The target is a polymerase nucleotidyl transferase domain-containing protein from the TACK group, possibly just one domain of it.

Target sequence: MDEVKLFGSFARGDYAEGSDLDLVVVSRDWEGVNYVERLSLLYKLWDKPLDANFIPLTPEELAERLEASVTLKDASKYWITIYRRDRRREQ

Starting minibinder sequence: SIEEIKKDKENVINKLKKAIEYAKLIRDGKIKPSELELGEDEELNQQIEILKKGKIKTKEEYDYHIMGLESIKDFRISLFELEIKMLEN

A model of the two together, with the target as the first chain:
């Protein structure tokens, strides 16, 4: 996994009881795996009482989605990185 | 390498544990959000900044934040384990 980003009300700190966790899961390992299969894998790993909304994307798909989605573009202004692979290797 | 993944796992888990500890201390009235200090770790600093904003106020809100962080921690552990398993194939 390359990055995990938290967005939505948890990242802003303005959530209410029952708010979902909103997570972008960025990985090159998603290449060649259809979107529904990606979701199925992540939801199998998630066994917590909180609901989660996953957006599993490759780095390239994330860049494209940021162009096309007002919601995701807005989220990118404040989202929090939970995990990031060393960026020096990417440059 | 598997060793790099294990090192990343320890670092990420420790950061999340620290963020959880801080949220619990504030929830229990043992420290104020203003007493949290930013360190050298950018990712932990982001978690500290959420707490310092003062938008999380009630005990119930802190409990929900803590449950969210605990859930993220366990999820990230599962992702590390999957990543290692994929490399061993």
């Amino acid at each position: 996994m390359d990055e995990v980003k938290l967005f939505g009300s948890f990242a802003r700190g303005d959530y209410a009881e029952g708010s979902d966790l909103d997570l972008v899961v960025v990985s090159r390992d998603w290449e060649g795996v259809n979107y529904v299969e990606r979701l199925s894998l992540l939801y199998k790993l998630w066994d917590k009482p909180l609901d989660a909304n996953f957006i599993p994307l490759t780095p390239e798909e994330l860049a494209e989605r940021l162009e096309a989605s007002v919601t995701l573009k807005d989220a990118s202004k404040y989202w929090i990185t939970i995990y990031r692979r060393d960026r020096r290797r990417e440059q | 390498s598997i060793e790099e993944i294990k090192k990343d796992k320890e670092n990420v888990i420790n950061k999340l544990k620290k963020a959880i500890e801080y949220a619990k201390l504030i929830r229990d009235g043992k420290i104020k959000p203003s007493e949290l200090e930013l360190g050298e770790d950018e990712e932990l600093n982001q978690q500290i900044e959420i707490l310092k904003k003062g938008k999380i106020k009630t005990k119930e809100e802190y409990d929900y934040h803590i449950m969210g962080l605990e859930s993220i921690k366990d999820f990230r552990i599962s992702l590390f384990e999957l990543e290692i398993k994929m490399l061993e194939n």

All structures and binding outcomes here are computed predictions, and none has been measured.

How does E43K/E83K affect binding? These binder glutamates sit in helices 2 and 3, and their contacts are unknown because the starting design has no reliable pose. The predicted effect is negligible. Reversing both charges leaves the pose unresolved, so the start remains the reference, the best design so far.

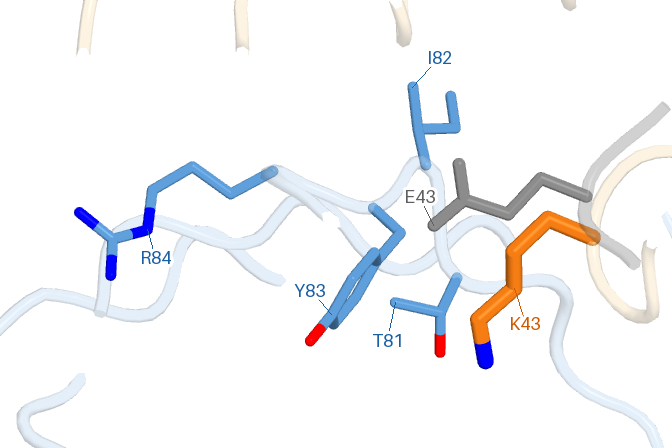
E43K near target Thr81, Ile82, Tyr83 and Arg84, with the old side chain gray, the new one orange and target residues blue. In every panel, a dashed line is a polar contact in that particular model; the discussion ignores those that don't recur across predictions.

Does Y64H/F80L, which replaces two helix 3 aromatics with no established contacts, cost us anything? No, predicted binding improves, and this becomes the reference. A pose emerges, with His64 against target Phe10, Tyr15, Gly18 and Leu50 and hydrogen-bonded to the Ser19 backbone, while Leu80 meets target Tyr83. Smaller side chains may fit more easily, but neither change can be credited alone.

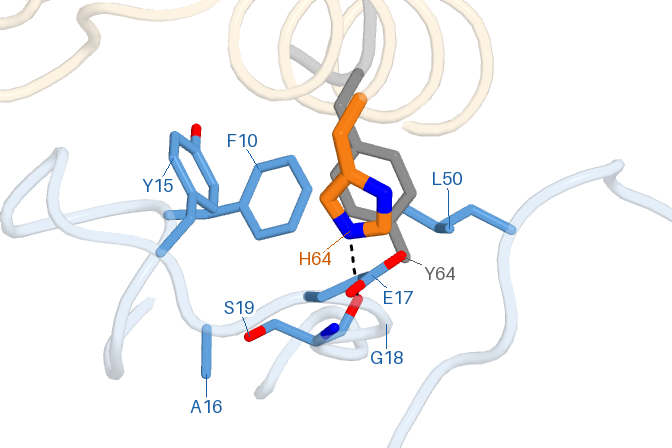
Y64H among target Phe10, Tyr15, Gly18, Ser19 and Leu50.

Is M67L affinity-enhancing, affinity-reducing or neutral? Met67, in helix 3, rests on target Pro49 and Leu50. The prediction is neutral, and the reference stands. Leucine touches the same pair, suggesting that either hydrophobic side chain serves.

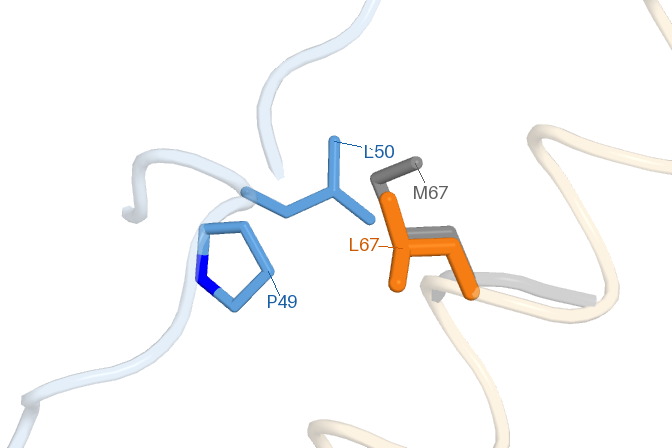
M67L beside target Pro49 and Leu50.

Would the binder do better or worse after S71H? Ser71, in helix 3, lies against target Trp46 and Lys48 and hydrogen-bonds to the Leu50 backbone. Worse, apparently: the model no longer finds a reliable pose, so serine stays. A histidine ring is probably too bulky for a spot where a small hydroxyl reaches the target's main chain.

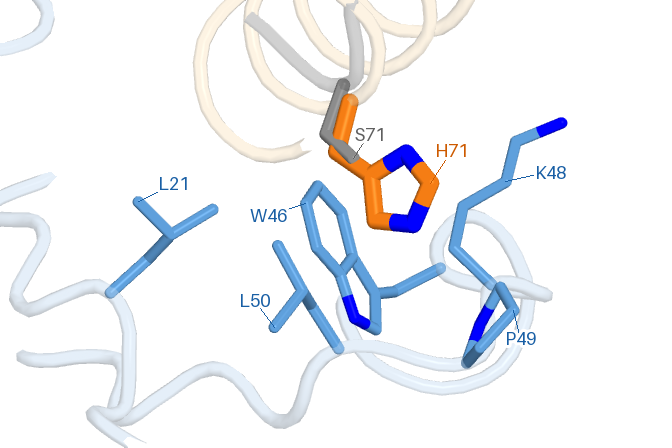
S71H near target Trp46, Lys48 and Leu50.

What is the effect of K53G, at a helix 2 lysine that hydrogen-bonds to the backbone of target Arg12? Negative, by prediction, and the change is dropped. The pose becomes uncertain. Glycine cannot make that side-chain bond and also tends to loosen helices, so either could be responsible.

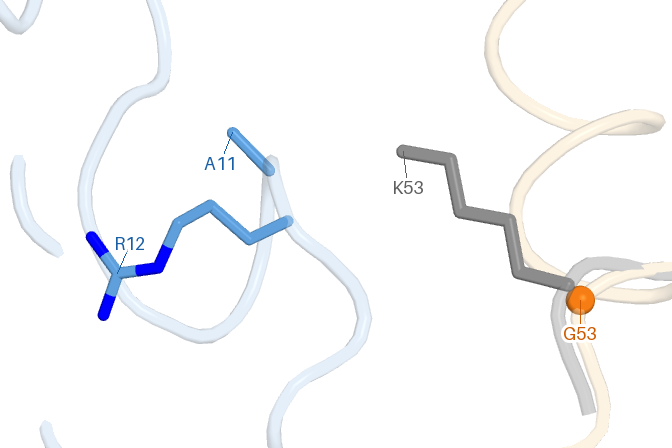
K53G beside target Ala11 and Arg12.

Can we order L79F without worry, given that Leu79 in helix 3 touches target Met1 and Tyr83? No, binding likely drops, so leucine stays. The modelled complex again fails to settle, perhaps because a rigid ring crowds a space that suits leucine.

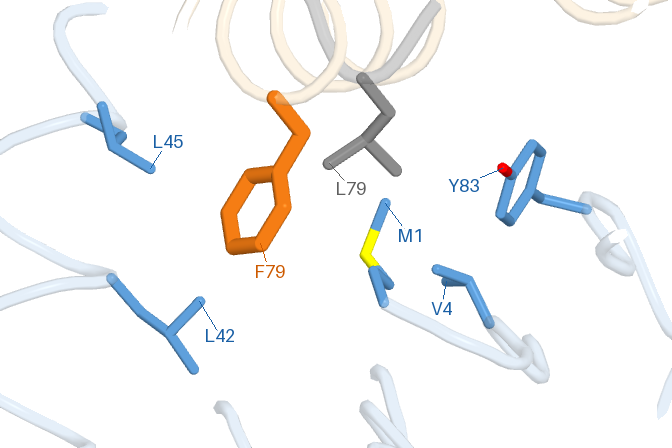
L79F among target Met1, Val4, Leu42, Leu45 and Tyr83.

How would you describe the impact of R76M? Arg76, in helix 3, leans on target Ile82 and hydrogen-bonds to its backbone. The predicted impact is strongly positive, giving a new reference. Met76 nestles against target Val4, Ile82 and Tyr83, a greasy strand surface that probably prefers an uncharged partner. Helix 1 shifts its grip too: Asp8 gains a hydrogen bond to target Tyr83, and Val12 reaches Ile82. Binder Ser1 and Asp8 let go of target Arg89, and Lys53 loses its bond to target Arg12, which is evidently dispensable here.

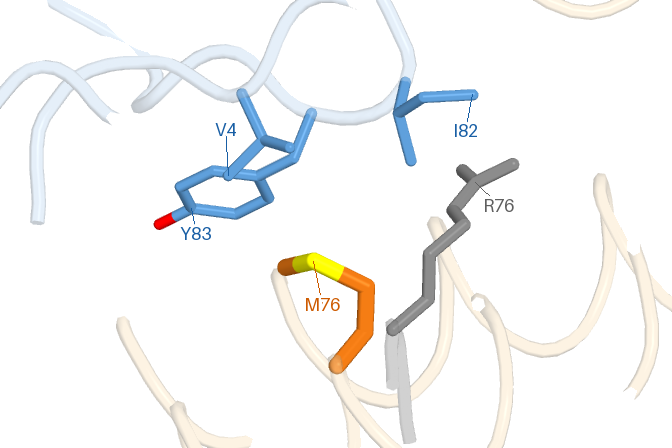
R76M against target Val4, Ile82 and Tyr83.

Is there a price for Q46L? Gln46, in helix 2, touches target Ile80 and hydrogen-bonds to the Thr81 backbone. Yes, predicted binding falls, and glutamine stays. Leucine still reaches Ile80 but cannot make the bond, and binder Gln47 and Ile72 lose their contacts with target Ile80 and Ile82, respectively. The polar link to the strand may hold the surrounding packing in place.

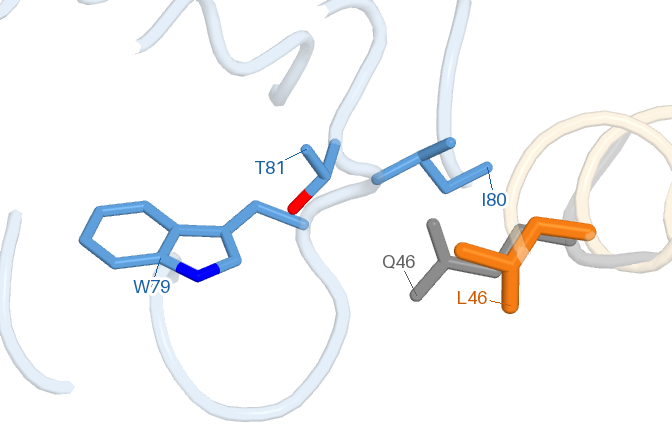
Q46L beside target Trp79, Ile80 and Thr81.

How should we classify V12A, where Val12 in helix 1 covers target Ile82 and Tyr83? It is predicted to be strongly affinity-reducing and is discarded. Alanine reaches only Tyr83, and binder Asp8 loses its hydrogen bond to that residue. Binder Glu4 and Lys7 also end up near like charges, target Glu90 and Arg89. Valine's branches probably help seat the helix.

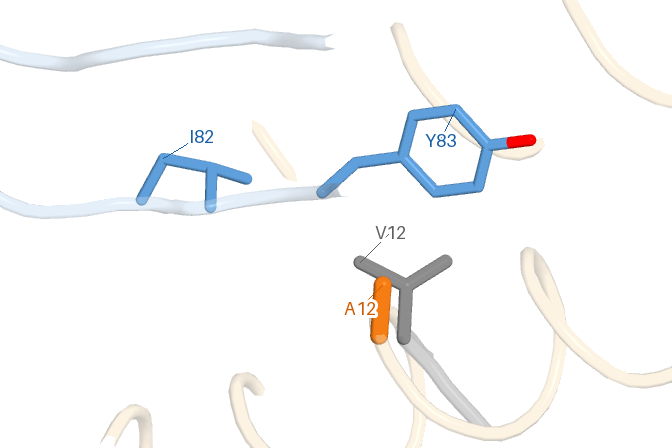
V12A against target Ile82 and Tyr83.

Is binding better or worse after D8E/V12A? In helix 1, Asp8 touches and hydrogen-bonds to target Tyr83, while Val12 contacts Ile82 and Tyr83. Much worse, the model says, so neither is kept. Ala12 again misses Ile82, and Glu8 bonds to the backbone of target Asp86, close to its negative charge. Since V12A alone does comparable damage, the missing valine is the likely cause.

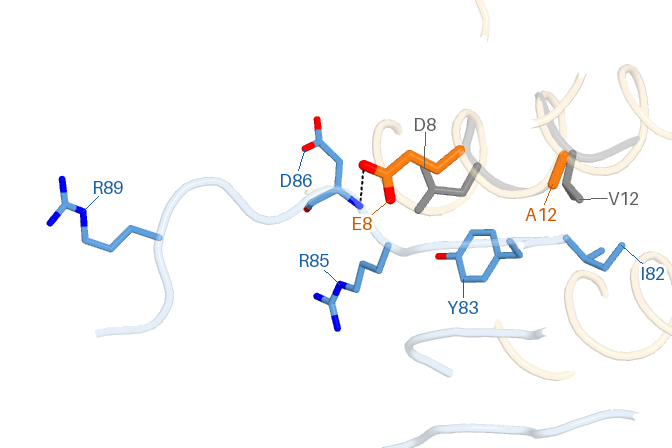
D8E/V12A near target Ile82, Tyr83, Arg85, Asp86 and Arg89.

What is the verdict on L79M/L80A? In helix 3, Leu79 now touches target Met1 and Leu45, and Leu80 touches Tyr83. Negative, as predicted, so both leucines stay. Met79 keeps the same partners, but Ala80 has no consistent contact, and binder Ile72 and Met76 slip off target Ile82. Lost bulk at position 80 is a plausible reason, though the pair cannot be separated.

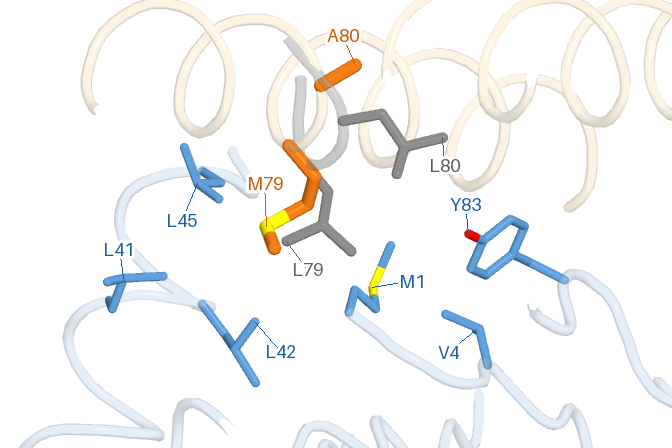
L79M/L80A near target Met1, Leu45 and Tyr83.

Is E4N safe to order, when Glu4 in helix 1 rests against target Arg89? Yes, binding is expected to improve, and this becomes the reference. Asn4 keeps that contact and adds hydrogen bonds with Arg89 involving the backbone on both sides, although binder Asp8 loses its bond to target Tyr83. A neutral amide may suit this spot, with the target's acidic Glu90 next in the chain.

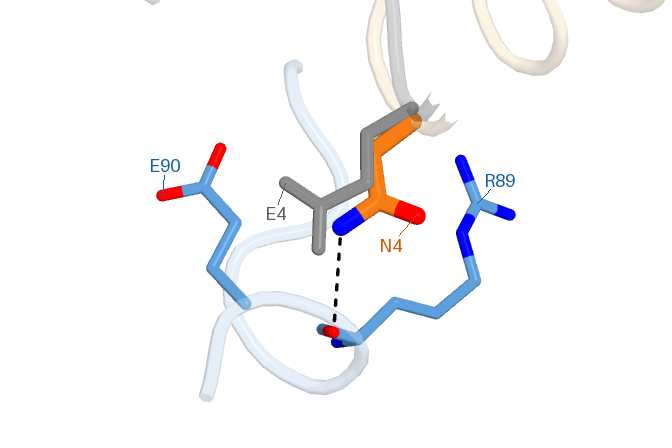
E4N beside target Arg89 and Glu90.

What impact does N11A have, at a helix 1 asparagine that only grazes target Arg89? Negligible, most likely, and the reference is unchanged. Alanine makes no lasting contact, but there was apparently little to lose.

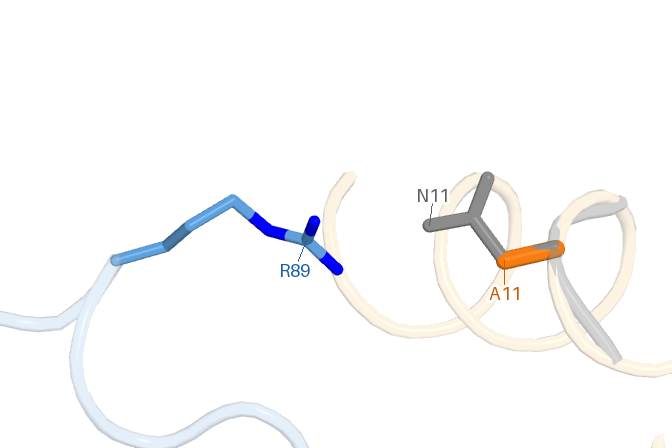
N11A near target Arg89.

Does D8E by itself cost any binding? Asp8 now touches target Tyr83 and forms a salt bridge with Arg89. No, predicted binding holds, and aspartate stays. Glu8 bridges to target Arg85 instead and hydrogen-bonds to Tyr83 and the Asp86 backbone. Meanwhile binder Asn4 and Lys7 give up some of their hold on Arg89, so gains and losses may cancel.

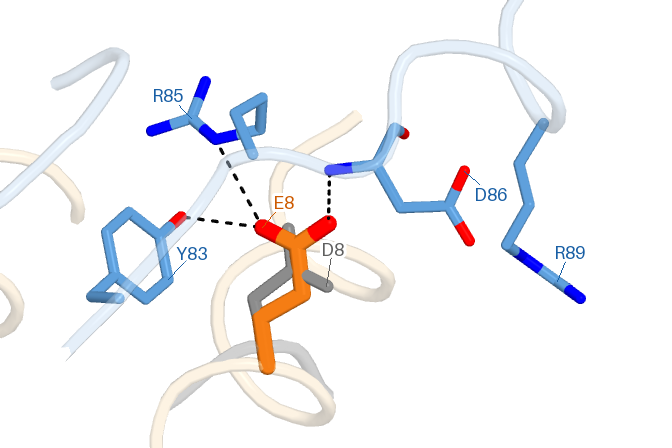
D8E among target Tyr83, Arg85, Asp86 and Arg89.

Does I50A/H64Y enhance affinity, reduce it or leave it alone? Ile50, in helix 2, contacts target Ala11 and Ile80, while His64 meets Phe10, Tyr15 and Ser19. It reduces predicted affinity and is set aside. Ala50 merely brushes Ile80, and binder Asn4 and Ile56 lose contacts. Tyr64 actually touches more of the target loop, bonding to the Gly18 and Ser19 backbones. The lost isoleucine packing could outweigh that, but neither change is tested alone.

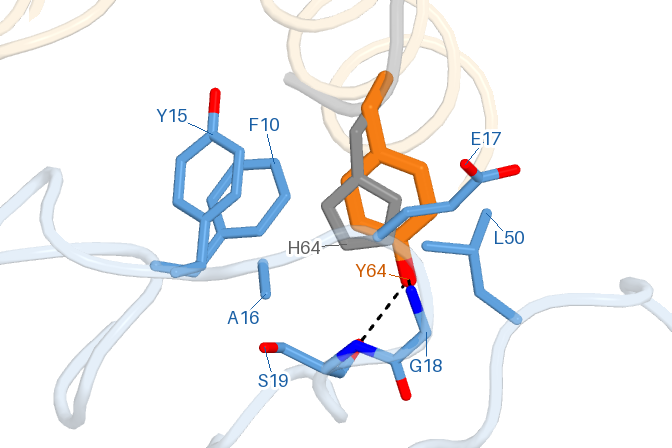
H64Y among target Phe10, Tyr15, Glu17, Gly18, Ser19 and Leu50.

Better or worse with K55R, at a binder loop lysine lying against target Gly13? Neither: predicted binding is similar, so lysine stays. Arginine keeps the contact and adds a hydrogen bond to the target's Arg12 backbone, which seems to count for little.

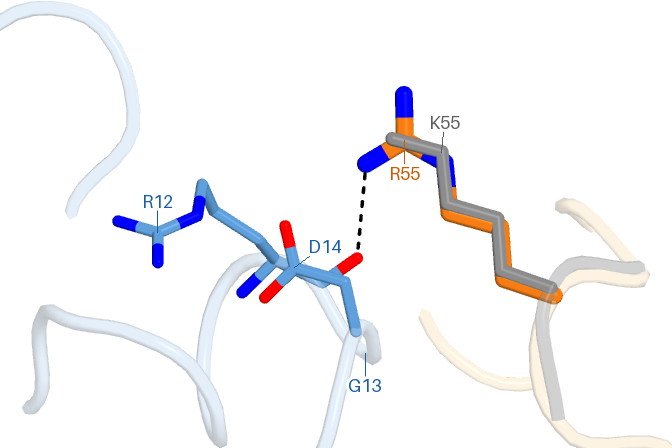
K55R beside target Arg12, Gly13 and Asp14.

What does S78L do, where Ser78 in helix 3 touches target Leu45? Neutral is the prediction, and serine stays. Leucine meets only that same partner, so its extra bulk probably finds little more to cover.

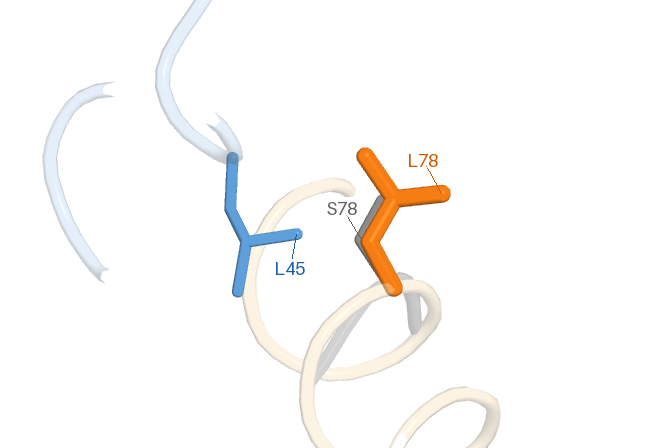
S78L beside target Leu45.

The best design overall carries E4N/Y64H/R76M/F80L. It is predicted to bind far better than the start, with a confidently modelled interface.

Final sequence: SIENIKKDKENVINKLKKAIEYAKLIRDGKIKPSELELGEDEELNQQIEILKKGKIKTKEEYDHHIMGLESIKDFMISLLELEIKMLEN

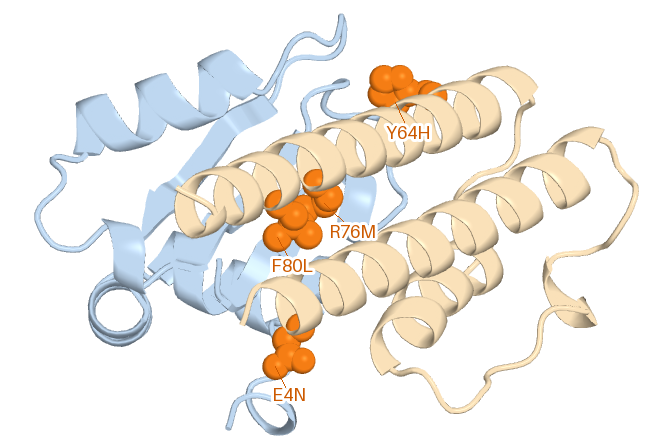
The final complex, with the target pale blue, the binder pale orange and side chains that differ from the start as orange spheres.

The predictions favor hydrophobic cover for the target's Ile82 and Tyr83, above all from binder Met76 and Val12, with Leu80 alongside. The rest of helix 3 extends that surface: Leu79 meets target Met1 and Leu45, and the untested Ile72 and Phe75 reach Leu6 and Leu21, and Leu42, Trp46 and Phe54, respectively. Binder Ile50 on target Ile80 and His64 on Phe10 and Tyr15 also belong to the preferred design, though their evidence comes from paired changes.

Polar side chains are favored in specific places: glutamine at binder position 46 for the target's Thr81 backbone, asparagine at 4 for Arg89, and a small serine at 71 beside Trp46 and Lys48. Either acid works at 8, and positions 11, 55, 67 and 78 tolerate the changes tried. The predictions argue against arginine at 76, alanine at 12, leucine at 46, glycine at 53, and bulky rings at 71 or 79.